Researcher: A methionine stands out among small glycine and alanine neighbors on one helical face of our target, a helix-turn-helix domain-containing protein from Streptomyces.

The target sequence is: MIEAMGDRAHIGEGFMARRLAHLIAELHPAGRGPYTPREIEELIKKAAGPGDPTVTHATIANIRTGKVTNPSLDSMRALAKFFGVSTSYFVDEEVAEATDRRMREIKEGVELAKASDDLAEVLEDGHVRAIAFRLRGLSAKTLKGIQGMVEGARDLEGLPVVDEKPGRRRKK

The starting minibinder, 65 residues long, is: SSDEIKLLMGYAIGAYLLAKPIEKKYPDWTPEQVKERTMSILRKVFEKKGVDPNDAIIIERLLFA

Structure prediction before any mutation:
């Protein structure tokens, strides 16, 4: 009945530290390494409005190393918001596992797009159908998501999608 | 659901593909200025498409700072 082994290893400080370390390791742009605690603090402060919670880089580092095992709720709320997770992510294994699964799928999408750099050049040429053709192994739902995001962003930013005949529109 | 995740994967792919043209459109901007404009646009699209705010943040962290 008593399985009292390595209770230092089973005390909950390890779980929260591992969850934060996982987020830092996984949620960064593909072209750079993980955010440093200083960068995370700075980005949180830039996004914070009056009264929004913030967290110092020292606290972030101490949570990750396990030196802080009972951080303030405001620190956890600031980190949760920065990474796009619930505060429960840091204390609830089922929440963390479900969130990690979702993050993996999103990350796979970004990595697939990055690995297909020729798709970015085709997109600049403005042929949305050529993009869909080159991505035809993807599910119909995924292709619909790609198309919807591209169309929505183009409309909002005014980014050009090259017309098939660029000068023709003006003469009509 | 599986369909929701597949659609979200498509949003992430689409968002990544659009970040590159924005960098080229503003060659005189600092990398930070490009990121701020790109994220502002993508946030508006995410809101319009009804993307869960947390999922949108995850995508943004994968694209830019």
């Amino acid at each position: 009945m008593i399985e009292a082994m390595g209770d230092r290893a089973h005390i909950g400080e390890g779980f929260m530290a591992r969850r934060l370390a996982h987020l830092i390791a996984e949620l960064h742009p593909a072209g750079r390494g993980p955010y440093t605690p200083r960068e995370i603090e700075e980005l949180i402060k830039k996004a914070a409005g009056p009264g929004d919670p913030t967290v110092t880089h020292a606290t972030i580092a101490n949570i990750r190393t396990g030196k802080v095992t009972n951080p303030s709720l405001d620190s956890m709320r600031a980190l949760a918001k920065f990474f796009g997770v619930s505060t429960s992510y840091f204390v609830d294994e089922e929440v963390a596992e479900a969130t990690d699964r979702r993050m993996r799928e999103i990350k796979e999408g970004v990595e697939l797009a990055k690995a297909s750099d020729d798709l970015a050049e085709v997109l600049e040429d403005g042929h949305v159908r050529a993009i869909a053709f080159r991505l035809r192994g993807l599910s119909a739902k995924t292709l619909k998501g790609i198309q919807g995001m591209v169309e929505g962003a183009r409309d909002l930013e005014g980014l050009p999608v090259v017309d098939e005949k660029p000068g023709r529109r003006r003469k009509k | 659901s599986s369909d929701e995740i597949k659609l979200l994967m498509g949003y992430a792919i689409g968002a990544y593909l659009l970040a590159k043209p924005i960098e080229k459109k503003y060659p005189d901007w600092t990398p930070e200025q490009v990121k701020e404009r790109t994220m502002s646009i993508l946030r508006k699209v995410f809101e319009k498409k009804g993307v869960d705010p947390n999922d949108a943040i995850i995508i943004e962290r994968l694209l830019f700072a």

How do they meet?

Modeller: That methionine is the target's Met149, and binder helices 1 and 2 lie against it. Helices 1 and 3 meet a second patch around target Ile106. All structures and binding changes here are computational predictions, not observations. Each candidate is compared with the template, meaning the best design so far. Residue numbers above 65 belong to the target, and lower ones to the binder unless I say otherwise.

Researcher: What does G10A do in helix 1?

Modeller: Predicted affinity falls sharply. Gly10 makes a backbone-to-backbone hydrogen bond with target Ile146, and with alanine the binder has no reliable placement. Such a close approach probably leaves little room for even a methyl group.

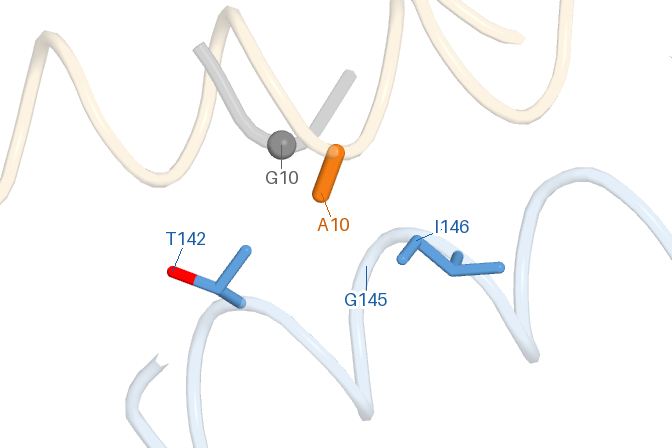
G10A beside target Thr142, Gly145 and Ile146, with the old residue in gray, the new one in orange and target residues in blue. Throughout, dashed lines are the polar contacts of just the one model drawn; only those that persist from model to model count as bonds in the text.

Researcher: And N54T, in helix 3?

Modeller: It is strongly disfavored by the calculation. Asn54 rests against Gly84 in a target loop, while the threonine candidate yields no trustworthy bound arrangement. Threonine branches close to the backbone, which may fit poorly here. The starting design remains the template.

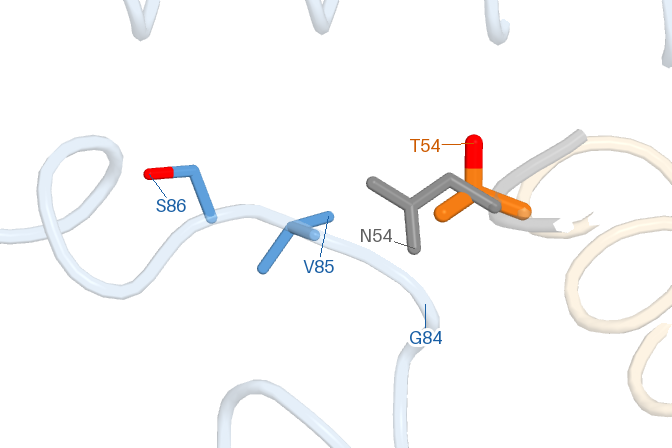
N54T near target Gly84, Val85 and Ser86.

Researcher: How does M9Q fare in helix 1?

Modeller: It is predicted to bind far better, and becomes the template. Met9 lies against target Glu108 and Gly109. Gln9 keeps the Gly109 contact and hydrogen bonds to Thr142 and to both the side chain and backbone of Glu105, although Leu18 loses contact with Met149. Glutamine has a similar reach to methionine, and its amide probably helps by linking polar groups on two target helices.

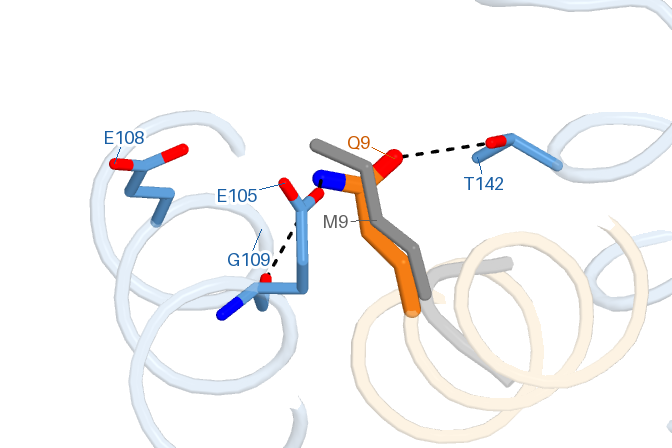
M9Q among target Glu105, Glu108, Gly109 and Thr142.

Researcher: What about I41L, in helix 2?

Modeller: Predicted affinity is about the same, so Ile41 stays. Isoleucine contacts target Ala153, while leucine also reaches Leu156 and Glu157, and Leu18 regains Met149. Either hydrophobic shape seems adequate, and the added contacts bring no clear benefit.

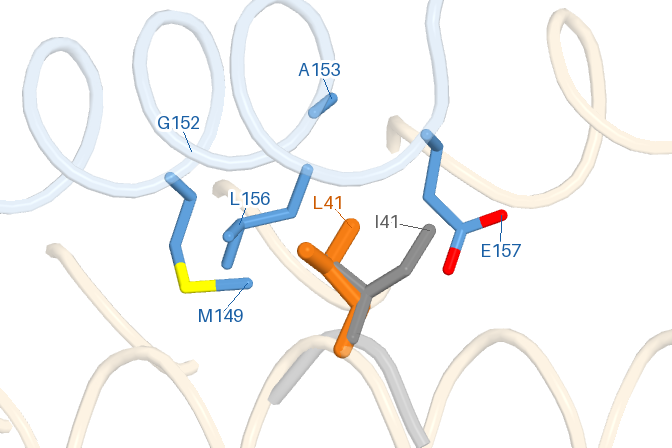
I41L facing target Ala153, Leu156 and Glu157.

Researcher: What happens with K25H, at the end of helix 1?

Modeller: This candidate is predicted to bind much worse. Lys25 only grazes target Glu157 in the template, and histidine has no stable contact. Elsewhere, Leu42, Ile58 and Arg61 lose contacts while Ala12, Leu18 and Val45 gain them. Losing a positive charge near the glutamate may matter, but so faint a contact does not fully explain the drop.

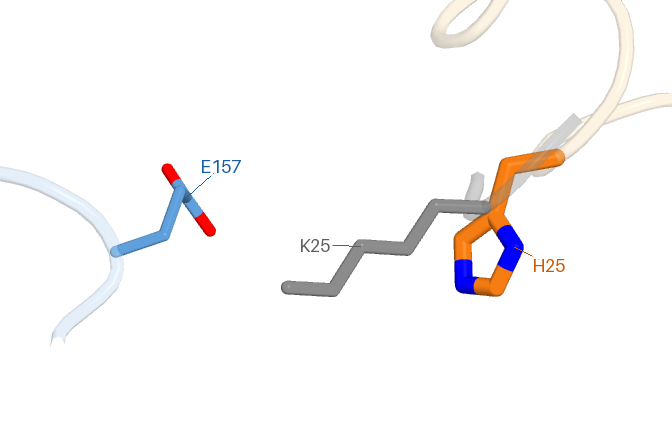
K25H with target Glu157.

Researcher: How about L62A, in helix 3?

Modeller: The calculation is essentially indifferent, and Leu62 is kept. Leucine sits against the target's Leu27, Ile106 and Lys107, whereas alanine only brushes Ile106, Lys107 and Val110. A side chain can look well packed and still apparently be dispensable.

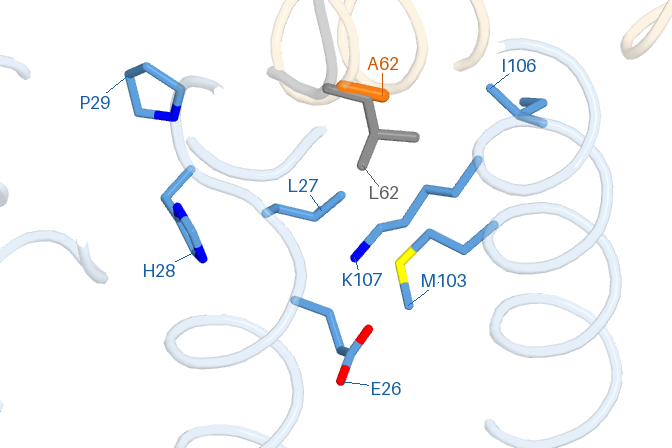
L62A near target Leu27, Ile106 and Lys107.

Researcher: What comes of G14D, in the middle of helix 1?

Modeller: It is predicted to diminish binding severely. Gly14 lightly touches target Ile146 and Met149, and with aspartate the complex cannot be modelled with confidence. Added bulk and a charge beside hydrophobic side chains are both plausible causes, which this substitution cannot separate.

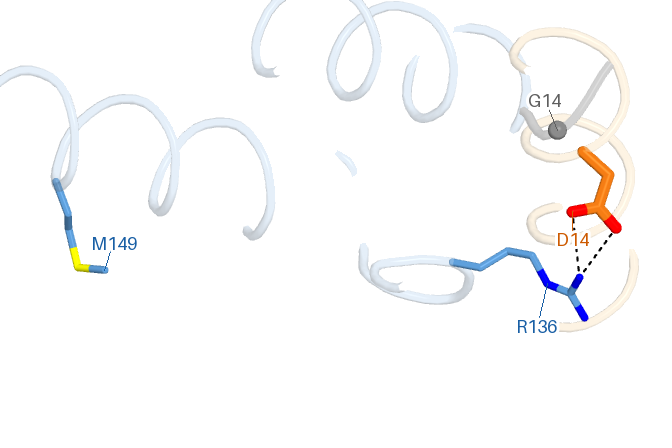
G14D with target Arg136 and Met149.

Researcher: And I5L, near the start of that helix?

Modeller: Predicted affinity rises, and Leu5 joins Gln9 in the template. Ile5 contacts target Arg102 and Glu105, and leucine extends this to Arg101. Ala12 also gains Ile106, while Gln9 gives up its bond to the Glu105 backbone. Leucine may lie better along the hydrocarbon stems of these charged residues, and it generally suits a helix better than isoleucine.

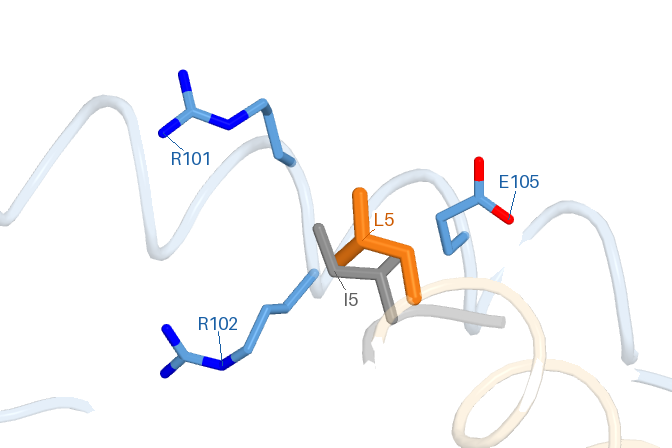
I5L beside target Arg101, Arg102 and Glu105.

Researcher: What does L17I do, farther along helix 1?

Modeller: Predicted binding hardly changes. Leu17 has no consistent contact in this template, while isoleucine meets target Leu119 and Leu123. That hydrophobic pairing looks reasonable but earns no clear advantage, so Leu17 stays.

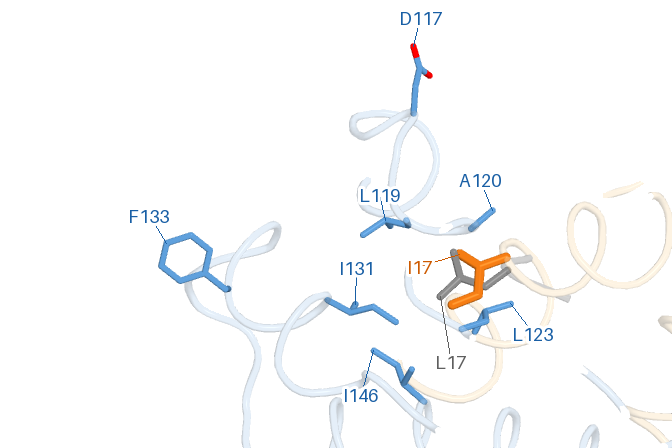
L17I near target Leu119, Ala120 and Leu123.

Researcher: How does Y11N fare, also in helix 1?

Modeller: It is disfavored by the calculation. Tyr11 covers target Gly145 and Met149, and asparagine keeps only Met149. The Lys6 salt bridge to Glu105, the Leu7 contact with Lys144 and the Gln9 bond to Thr142 also go. New contacts, including a salt bridge from Glu4 to Arg102, do not compensate. The broad ring probably fills the shallow space above the target's glycine.

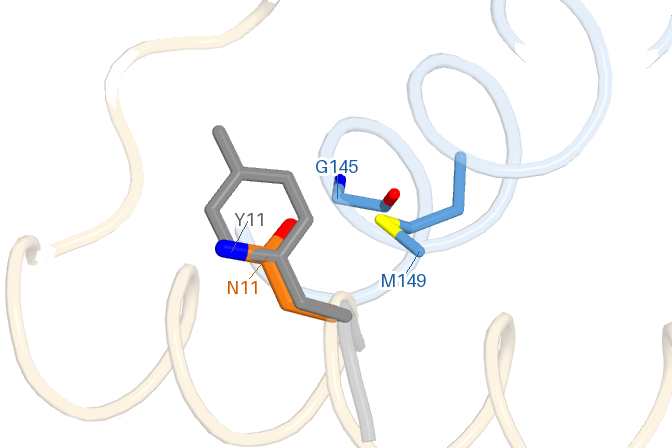
Y11N facing target Gly145 and Met149.

Researcher: What about L63P, at the end of helix 3?

Modeller: Predicted affinity falls. Leu63 touches target Val110, whereas proline has no lasting contact, and Phe64 loses its backbone hydrogen bond to target Tyr35. Backbone bonds do appear from Gly10 to Ile146 and from Arg61 to target His28. Proline lacks a backbone amide hydrogen, so it may distort the helix end as well as removing leucine's packing.

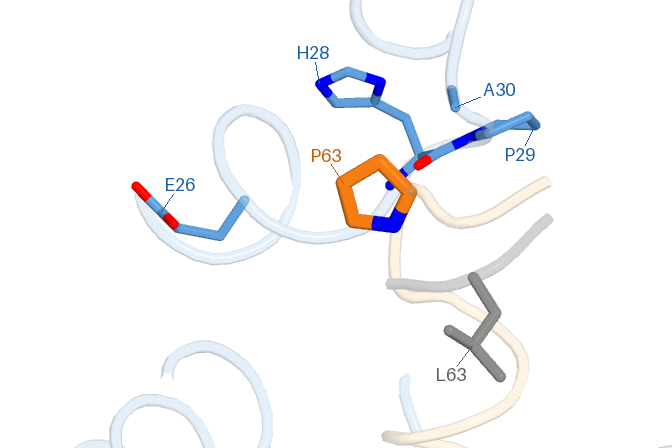
L63P, with the old binder overlaid on the new pose, near target Glu26, His28, Pro29 and Ala30.

Researcher: What does G10A do now that the template carries Leu5 and Gln9?

Modeller: It is again predicted to bind far worse. Gly10 skims target Thr142, Gly145 and Ile146, and this time alanine settles against Thr142 and Ile146. Despite gains for Phe46, Asp55 and Ile58, Lys6 loses Lys141 and its bond to Thr142, and Leu7 loses Lys144. The methyl group seems to prop this part of helix 1 away from the target.

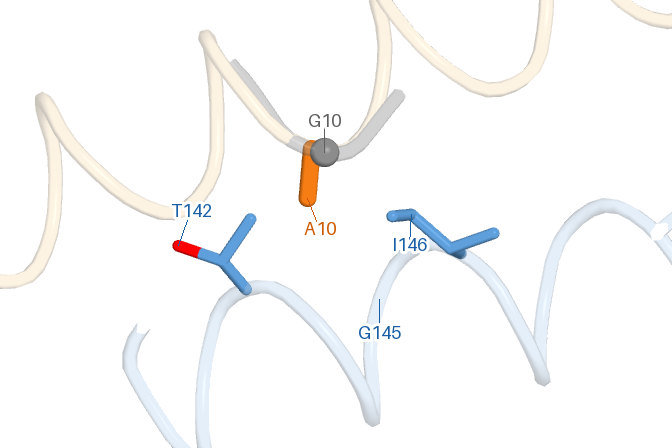
G10A with target Thr142, Gly145 and Ile146.

Researcher: And P21S, within helix 1?

Modeller: It is predicted to boost binding, and is carried into the template. Pro21 has no persistent contact, serine only just reaches target Glu124, and Gln9 loses its packing against Gly109. These contacts do not explain the gain. Removing a proline from inside the helix may relieve strain.

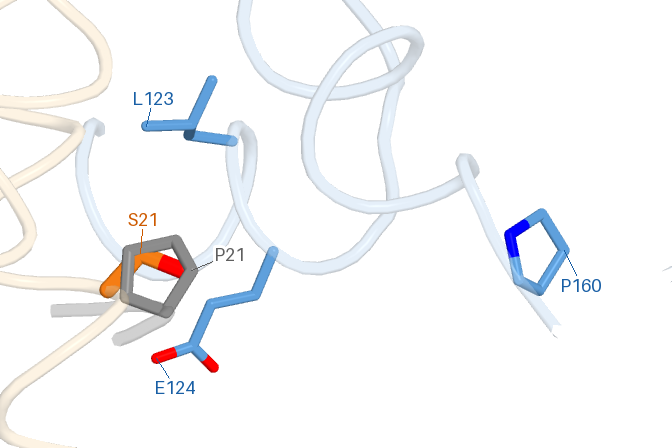
P21S near target Leu123, Glu124 and Pro160.

Researcher: What happens with L17F?

Modeller: Predicted affinity stays about level. In the current template Leu17 contacts target Leu123, while phenylalanine meets Ala113 and Asp117 instead. Together with the isoleucine candidate, this suggests room for several hydrophobic shapes. Leucine is retained.

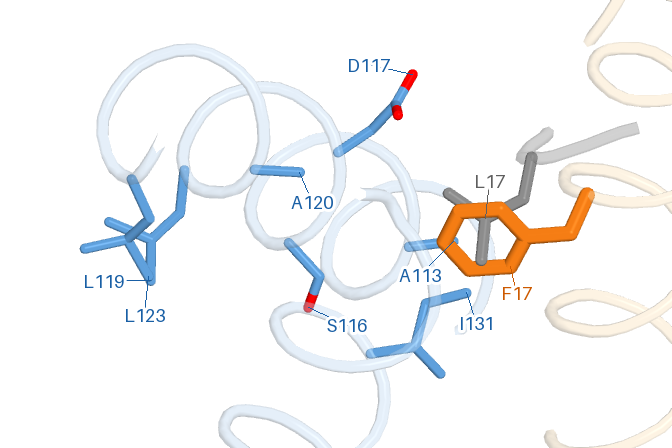
L17F among target Ala113, Asp117 and Leu123.

Researcher: How about I57K, in helix 3?

Modeller: It is neither favored nor disfavored by the calculation, so Ile57 stays. Isoleucine rests on target Gly84, and lysine keeps that contact and adds Phe82. Its flexible stem can probably pack while leaving the charge in water.

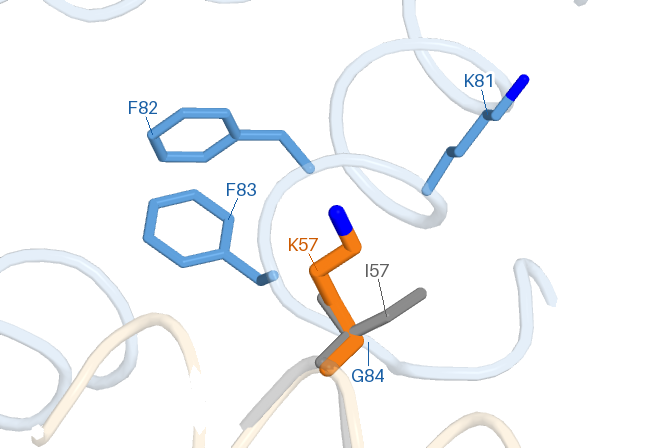
I57K beside target Lys81, Phe82, Phe83 and Gly84.

Researcher: And I57W at the same position?

Modeller: That candidate is predicted to bind worse. Tryptophan also keeps Gly84, and adds target Lys81, so the contacts offer no clear reason. Since isoleucine and lysine both fit, a large rigid ring may be harder to accommodate.

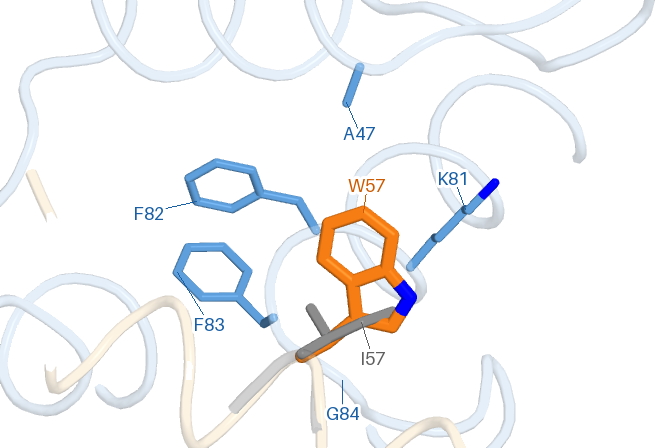
I57W near target Lys81, Phe82, Phe83 and Gly84.

Researcher: What does K44I do in helix 2?

Modeller: Predicted binding is largely unchanged, and Lys44 stays. Both residues lie against target Leu156, suggesting that this contact uses hydrocarbon and needs no charge. Gln9 loses its packing against Glu105 at no evident cost.

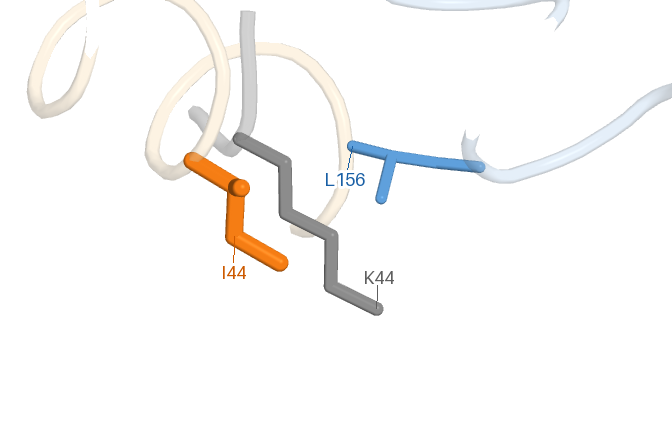
K44I against target Leu156.

Researcher: Which design comes out best overall?

Modeller: The template carrying I5L, M9Q and P21S. It is predicted to bind far better than the start, and its interface is modelled with confidence.

Its sequence is: SSDELKLLQGYAIGAYLLAKSIEKKYPDWTPEQVKERTMSILRKVFEKKGVDPNDAIIIERLLFA

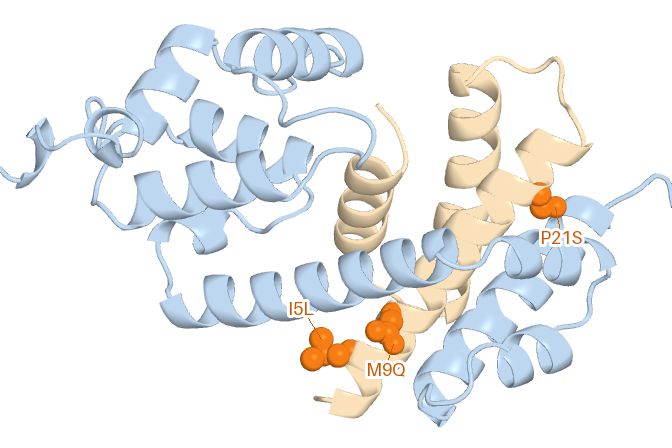
The whole final complex, with the target in pale blue, the binder in pale orange and the side chains changed by I5L, M9Q and P21S as orange spheres.

Researcher: So what does this target want from a binder?

Modeller: The predictions favor a helix 1 that fits closely against two target helices. That means leucine at position 5 along Arg101, Arg102 and Glu105, and glutamine at 9 to hydrogen bond with Glu105 and Thr142. They favor glycine at 10 and 14, where the binder passes close to Ile146, a broad ring such as Tyr11 over Gly145 and Met149, and serine over proline at 21.

They also favor keeping Lys25 near Glu157, Asn54 against Gly84 and Leu63 on Val110, though each preference rests on a single alternative. Positions 17 and 41 tolerate other hydrophobic shapes, 44 and 57 accept lysine or isoleucine, and 62 can shrink to alanine.

The choices to avoid, by these predictions, are added bulk at 10, aspartate at 14, a small polar residue at 11, histidine at 25, threonine at 54, tryptophan at 57 and proline at 21 or 63. Extra contacts alone do not reliably raise predicted affinity. The calculation appears to favor matched hydrogen bonding, undisturbed helices and room for the two backbones to approach.